# Fitting an antibody Fv to an RNA polymerase sigma factor

How can an antibody grip a surface where charged side chains, small polar groups, exposed backbone and nonpolar patches lie side by side? Covering such a site can shield its nonpolar parts from water, but any polar group buried along the way needs a new partner. The target posing this problem is a Sigma-70 family RNA polymerase sigma factor from Actinoplanes italicus, possibly a single domain of it.

Target sequence: MPDVRVDSVDGPVTQRAAMLSALSALTSRQRAVIVLRFFCDLSVEQAAVELNCTAGTVKSQTSKALQAMRTAMTGEEAEVHRG

Starting Fv: VH: QVQLQESGAELVRPGASVKLSCKASGYTYTDYYFNWVKQRPGQGLEWIGNITASTGKTNYNQKFKDKATLTVDKSSNTAYIQLSSPTSEDSAVYYCTRPYGDIDYWGQGTTLTVSA VL: DIQLTQSPALMSASPGEKVTMTCSASSSDNDIYWYQQKPRSSPKPWIYLASKLASGVPARFSGSGSGTSYSLTISSMEAEDAATYYCQQGFQQGPTFGGGTKLELK

Predicted starting complex, target first:
């Protein structure tokens, strides 16, 4: 059945643009891990084999990448409101 | 219990090809790569290359591309290094290493002596 | 290619002294590993991911650093700590090792 799509105003396109911008903020190592783990659905062990590193390094680079992406996408400072 | 068991010490004449082995046991994930590392007496550690157990894919340090050939027997989870045309410069301890979790495990090393 | 430079190449320490040795990387964003090696023995995993102690490593050891500069510290030297220490890293290429720091008991 052909899809009858109503053009989404800014929702999915805006989120994709923010995601692409966040990916560009990553180091080469961080991006490689994110792509393999979350876009290719590789396990930590499978990514470690592909990247010739330990599972520990995959986990470390994943943590660094996710923190960098969260900062780029949402602006963590906006959630700090202590007076 | 994770183990890497390397083959025994070898004494060879210059030019006589030699093949060393490293058998992995106790791993729950068997698709990891094996690294080979060379250490000459009193010297540091040099990476030779690696081979991925599941695919046979190899990566070599440029220095060793014409010296070493890496193979793997997936059914026995055993990696091999063959050294072509050995010289006295190839006399060393050869270690195999393999990741397990967050670190690399090391075999006990195989001493190769190349003598006239 | 990552180059790892360890300093000093050789050092001595008396029992009880604090020991610090360094590993400098040619580029940043490293996950540095340290190994301890004694004569006629294979290298032993010692510190991983710059600062985490491998199983069985005494608490007097610590690792620190980020970017291009990393160190291994022994808070109080003991005789059994005399060994050669190597730093290492690797990602997509095979492991790169530093040249080692030989630590002798004075």
């Amino acid at each position: 059945m052909p899809d009858v799509r109503v053009d989404s105003v800014d929702g999915p396109v805006t989120q994709r643009a923010a995601m692409l911008s966040a990916l560009s903020a990553l180091t080469s190592r961080q991006r490689a891990v994110i792509v393999l783990r979350f876009f290719c659905d590789l396990s930590v062990e499978q990514a470690a084999v592909e990247l010739n590193c330990t599972a520990g390094t995959v986990k470390s680079q994943t943590s660094k990448a996710l923190q960098a992406m969260r900062t780029a996408m949402t602006g963590e400072e906006a959630e700090v409101h202590r007076g | 219990q994770v183990q890497l068991q390397e083959s025994g010490a070898e004494l060879v004449r210059p030019g006589a090809s030699v093949k060393l082995s490293c058998k992995a046991s106790g791993y729950t994930y068997t698709d990891y790569y094996f690294n080979w590392v060379k250490q000459r007496p009193g010297q540091g550690l040099e990476w030779i290359g690696n081979i991925t157990a599941s695919t046979g894919k190899t990566n070599y340090n440029q220095k060793f591309k014409d010296k070493a050939t890496l193979t793997v027997d997936k059914s026995s989870n055993t990696a091999y290094i063959q050294l072509s045309s050995p010289t006295s410069e190839d006399s060393a301890v050869y270690y195999c290493t393999r990741p397990y979790g967050d670190i690399d495990y090391w075999g006990q090393g195989t001493t190769l002596t190349v003598s006239a | 290619d990552i180059q790892l430079t360890q300093s000093p190449a050789l050092m001595s320490a008396s029992p009880g002294e604090k020991v610090t040795m360094t590993c400098s990387a040619s580029s940043s964003d490293n996950d540095i590993y340290w190994y301890q090696q004694k004569p006629r023995s294979s290298p032993k995993p010692w510190i991983y991911l710059a600062s985490k102690l491998a199983s069985g490593v005494p608490a007097r050891f610590s690792g620190s650093g980020s970017g291009t500069s990393y160190s291994l510290t022994i808070s109080s030297m003991e005789a059994e700590d005399a060994a050669t220490y190597y730093c290492q890293q690797g990602f997509q290429q095979g492991p790169t090792f530093g040249g080692g720091t030989k630590l002798e008991l004075k």

All structures and outcomes here come from computation, and no affinity has been measured. Residues are numbered sequentially along each chain, not by an antibody numbering scheme. Each mutant is built from, and compared with, the parent, meaning the best design so far.

## Heavy-chain P99R and light-chain D29N

Could these substitutions give the Fv a tighter hold on the target?

Result: No, the predicted hold is far looser. In the parent, P99 in CDR-H3 rests against target T54, while D29 in CDR-L1 packs against and hydrogen-bonds to target T27. Arginine replaces a compact ring with a long cation, and asparagine removes a negative charge. The mutant cannot be placed reliably on the target, and either change could be responsible.

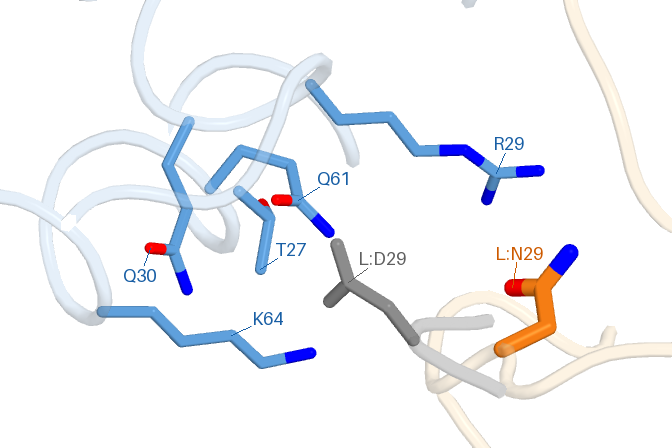
Light-chain D29N is overlaid on the parent's pose, with the old side chain gray, the new one orange, and target T27, R29, Q30, Q61 and K64 blue. These views use one predicted model apiece and draw its polar contacts as dashes; the description keeps to bonds found in a majority of the models.

## Heavy-chain Y29F and light-chain Q92L

Does this mutant have better affinity than the parent?

Result: No, predicted affinity is much poorer, with no dependable binding geometry. Y29 in CDR-H1 lies against target E45, and phenylalanine removes its hydroxyl. Q92 in CDR-L3 packs on target L51 and uses its backbone to hydrogen-bond with target L51 and N52. Leucine could in principle keep those bonds, so the contacts leave the loss unexplained.

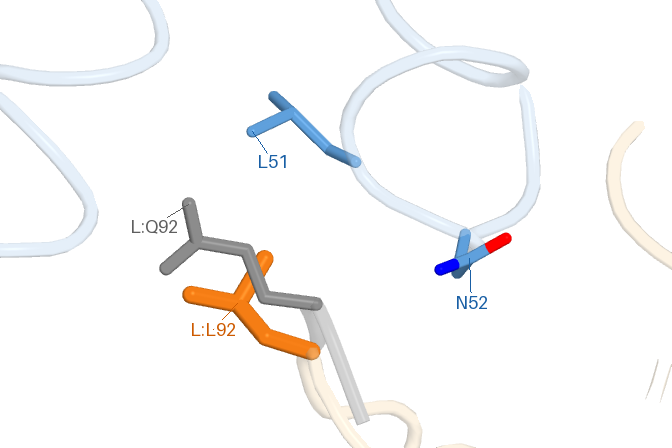
Light-chain Q92L is overlaid on the parent's pose beside target L51 and N52.

## Heavy-chain Y32R and light-chain N30K

What is the call on this pair: keep, cut or indifferent?

Result: Cut; predicted binding worsens sharply, and the pose becomes uncertain. Y32 in CDR-H1 packs on target E45, where arginine might pair with the acid but gives up an aromatic face. N30 in CDR-L1 only grazes target R29 and K64, so lysine there may meet repulsion from like charges.

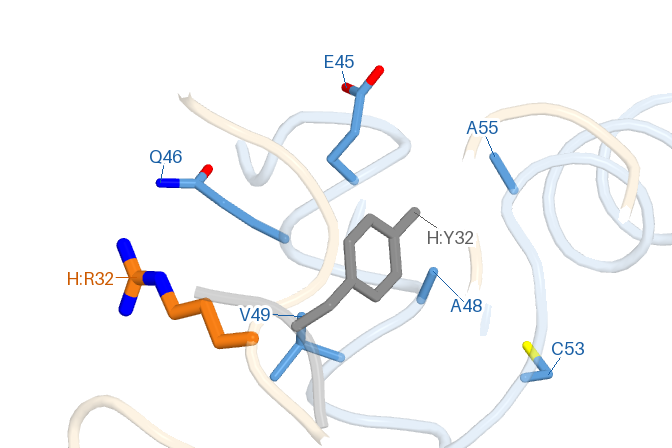
Heavy-chain Y32R is overlaid on the parent's pose near target E45, A48 and V49.

## Heavy-chain Y29F and light-chain L49P

Could this combination tighten the Fv's hold?

Result: No, the modelled hold is far looser, and no clear pose emerges. Besides the hydroxyl lost from the ring beside target E45, the mutant loses the CDR-L2 leucine that covers target G56. Proline has less reach and restricts the backbone, so it may leave that glycine uncovered or distort the loop.

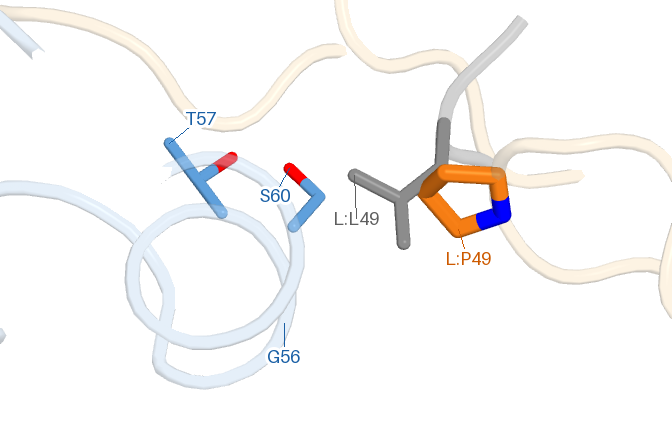
Light-chain L49P is shown with target G56, T57 and S60.

## Light-chain N30F and F91L

Does moving an aromatic ring from CDR-L3 to CDR-L1 improve affinity?

Result: No, expected affinity falls steeply, leaving no trustworthy pose. F91 packs against target R29, V33, L51, C53 and T57, a largely nonpolar pocket that the smaller leucine probably fills less well. The new ring at position 30 replaces a residue at the fringe of the site, and its own effect is unknown.

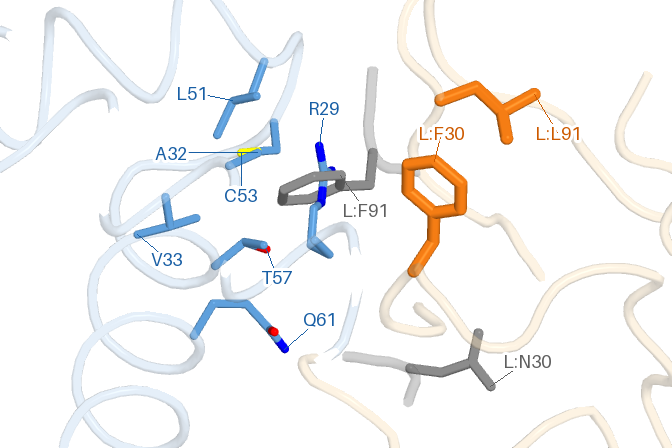
Light-chain F91L and N30F are shown with target R29, V33, L51, C53 and T57.

## Heavy-chain Y32R and Y33R

Keep, cut or indifferent for these neighboring CDR-H1 arginines?

Result: Cut; computed binding is far worse, and the Fv finds no settled position. Y32 packs on target E45, while Y33 covers target V49, N52 and C53 and hydrogen-bonds to the C53 backbone. Adjacent flexible cations are probably poor replacements for these flat rings, even with an acid nearby.

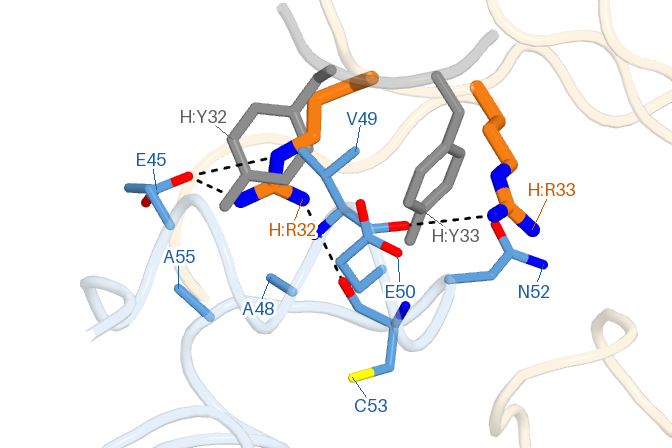
Heavy-chain Y32R and Y33R are shown with target E45, V49, N52 and C53.

## Heavy-chain Y29F and light-chain F91L

Could these conservative substitutions strengthen the hold?

Result: No, the predicted hold is much looser, without a reliable pose. The mutant loses the hydroxyl from the ring beside target E45 and the aromatic ring from the pocket around target L51 and C53. Both substitutions have appeared in other weakened mutants, but never alone, so their shares cannot be separated.

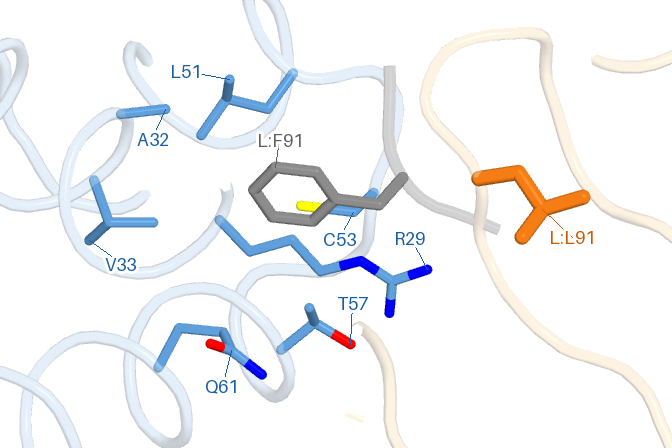
Light-chain F91L is overlaid on the parent's pose among target R29, V33, L51, C53 and T57.

## Light-chain N30L and Q92S

Does this pair give better affinity than the parent has?

Result: Yes, predicted affinity is better, and this mutant becomes the parent. L30 packs against target R29, which asparagine only brushed. S92 gives up packing on target L51 but retains the backbone hydrogen bonds to target L51 and N52, suggesting that these matter more than side-chain length.

Elsewhere, heavy-chain Y33 gains a hydrogen bond to the backbone of target N52. Target R29 gains one to the backbone of light-chain S28 and loses one to light-chain Q89.

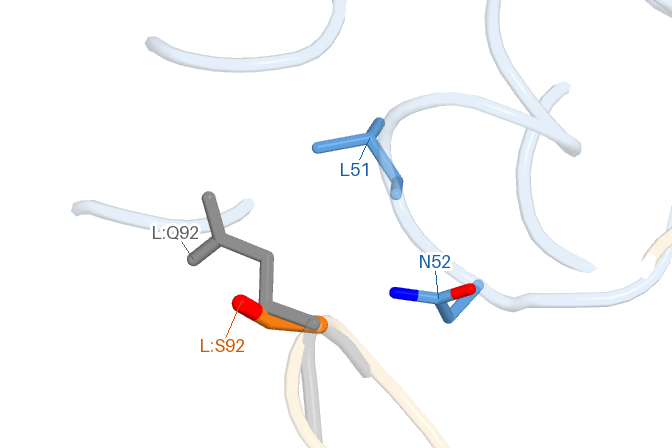
Light-chain Q92S is shown with target L51 and N52.

## Heavy-chain Y33L and light-chain L49A

Should this pair be kept, cut or treated with indifference?

Result: Cut; predicted binding drops heavily, and the pose is unresolved. Y33 packs on target N52 and C53 and hydrogen-bonds to the backbone of both, bonds that a leucine side chain cannot make. Alanine shortens the residue covering target G56. Both losses could contribute.

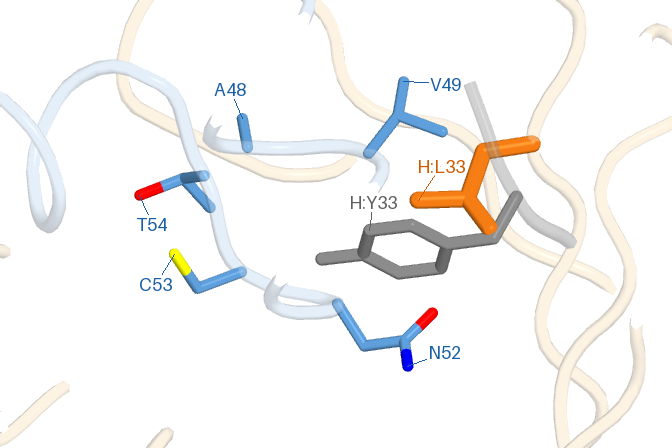
Heavy-chain Y33L is overlaid on the parent's pose near target V49, N52 and C53.

## Heavy-chain P99H and light-chain D31T

Could the Fv hold on more tightly with these changes?

Result: No, the computed hold is far looser, with no convincing placement. Light-chain D31 in CDR-L1 packs on target T57, hydrogen-bonds to target S60 and Q61, and forms a salt bridge with target K64. Neutral threonine cannot supply that charge pair. Histidine also brings extra bulk to where proline meets target T54.

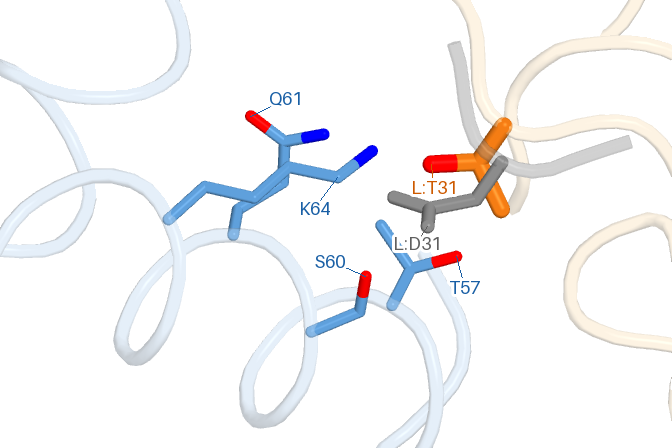
Light-chain D31T is overlaid on the parent's pose with target T57, S60, Q61 and K64.

## Heavy-chain D104E with light-chain G90M and Q93D

Do these substitutions raise affinity above the parent's?

Result: Yes, modelled affinity is better, and all three carry forward. G90 in CDR-L3 scarcely reaches the target, whereas methionine packs on target C53 and T54, plausibly filling a gap. Position 104 in CDR-H3 still only skims target T54, and position 93 has no consistent contact before or after. Methionine is the likeliest contributor, though it is not tested alone.

Heavy-chain D31 now packs on target V49, light-chain Y33 packs on target T54, and light-chain Q89 regains its bond to target R29. Heavy-chain Y29 and Y32 lose their packing on target E45, and light-chain S28 loses its bond to target R29.

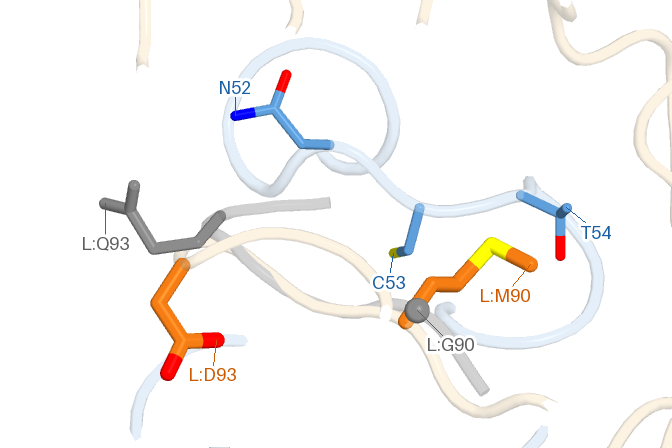
Light-chain G90M and Q93D are shown with target N52, C53 and T54.

## Light-chain Q89D and M90W

What is the call on these CDR-L3 changes: keep, cut or indifferent?

Result: Cut; predicted binding worsens. D89 turns a hydrogen bond with target R29 into a salt bridge, but W90 makes only glancing contact where methionine packed on target C53 and T54. Light-chain L30 also loses its packing on target R29, as does light-chain F91 on target A32. The rigid indole may fit poorly, costing more than the charge pair returns.

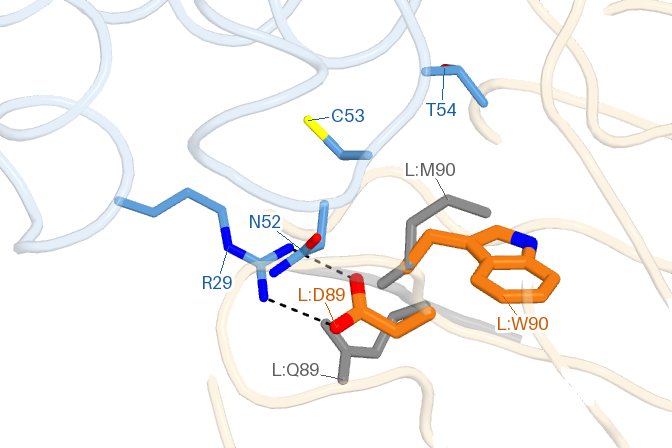
Light-chain Q89D and M90W are shown with target R29, N52, C53 and T54.

## Heavy-chain P99K and light-chain L30I

Could this pair secure a tighter hold?

Result: No, the expected hold is far looser. K99 extends beyond proline's contact with target T54, packing also on target N52 and C53 and hydrogen-bonding to N52. However, the pose shifts: heavy-chain Y33 loses its bond and packing with target C53, and heavy-chain D31 leaves target V49. I30 only brushes target R29, where leucine packed. Lysine may crowd out better contacts, consistent with the other mutants carrying larger residues at position 99.

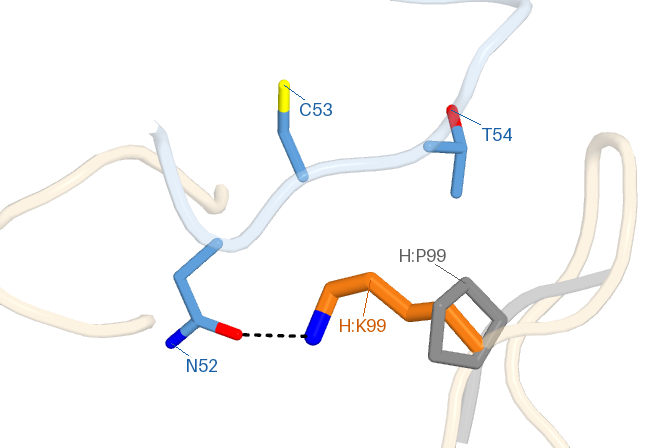
Heavy-chain P99K is shown with target N52, C53 and T54.

## Light-chain D31N and F91Y

Does this mutant surpass the parent in affinity?

Result: No, predicted affinity is much poorer, and no pose is well defined. Asparagine preserves the shape of D31 but, like threonine, lacks the charge to pair with target K64. Tyrosine adds a hydroxyl to the ring packed against target R29, A32, V33, L51 and C53, where it may lack room or a partner.

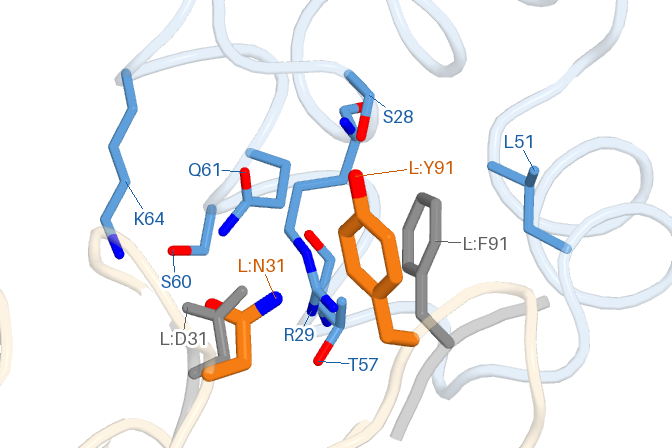
Light-chain D31N and F91Y are overlaid on the parent's pose near target R29, L51, S60, Q61 and K64.

## Heavy-chain N50T and light-chain P95V

Is this pair a keep, a cut or a matter of indifference?

Result: Keep; predicted binding improves. N50 in CDR-H2 hardly touches target N52 in the parent, whereas the branched threonine packs against it. Neither proline nor valine at CDR-L3 position 95 contacts the target consistently, so any effect there is probably indirect.

Light-chain D93 now forms a salt bridge with target R29, and light-chain D29 packs on and hydrogen-bonds to target T27. Light-chain L30 loses its packing on target R29, and light-chain F91 on target V33. Neither substitution can be credited alone.

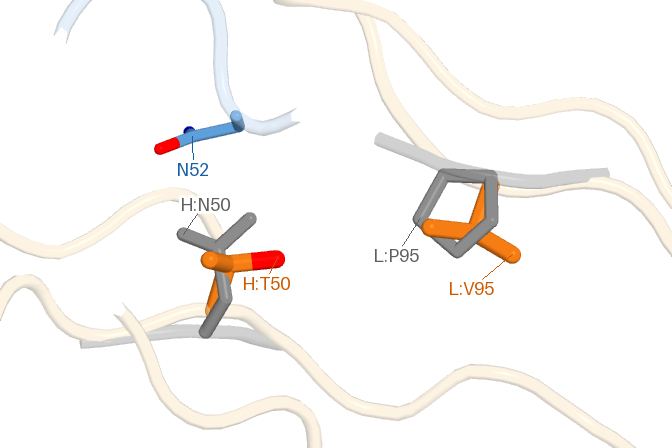
Heavy-chain N50T and light-chain P95V are shown with target N52.

## The resulting Fv

This last mutant is the best overall, with a confidently modelled interface and predicted binding far better than at the start. It carries heavy-chain N50T and D104E, and light-chain N30L, G90M, Q92S, Q93D and P95V.

Final Fv: VH: QVQLQESGAELVRPGASVKLSCKASGYTYTDYYFNWVKQRPGQGLEWIGTITASTGKTNYNQKFKDKATLTVDKSSNTAYIQLSSPTSEDSAVYYCTRPYGDIEYWGQGTTLTVSA VL: DIQLTQSPALMSASPGEKVTMTCSASSSDLDIYWYQQKPRSSPKPWIYLASKLASGVPARFSGSGSGTSYSLTISSMEAEDAATYYCQQMFSDGVTFGGGTKLELK

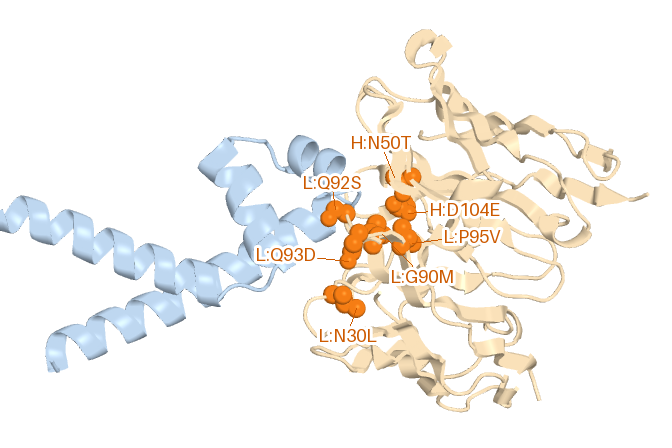
The final complex shows the target in pale blue, the Fv in pale orange, and side chains that differ from the start as orange spheres.

## What this target wants from a binder

Because substitutions come in groups, these preferences are inferences. The predictions favor close packing around the target loop from N52 to T54: tyrosine at heavy-chain 33, threonine at heavy-chain 50, flexible methionine at light-chain 90, and phenylalanine in the adjoining pocket at light-chain 91. Light-chain Y33 hydrogen-bonds to target T54 and T57, and light-chain L49 covers target G56. Backbone bonds from heavy-chain G101 to target A55 and from light-chain S92 to target L51 complete this core.

Around it, the predictions favor acids facing the target's basic residues: light-chain D31 with K64, heavy-chain D102 with K59, and light-chain D93 with R29, which light-chain Q89 also hydrogen-bonds.

They disfavor mutants that neutralize light-chain D29 or D31, replace light-chain F91, shorten light-chain L49, alter the CDR-H1 tyrosines, or put larger residues at heavy-chain 99 or tryptophan at light-chain 90. A new salt bridge or hydrogen bond appears worthwhile only when the surrounding packing survives.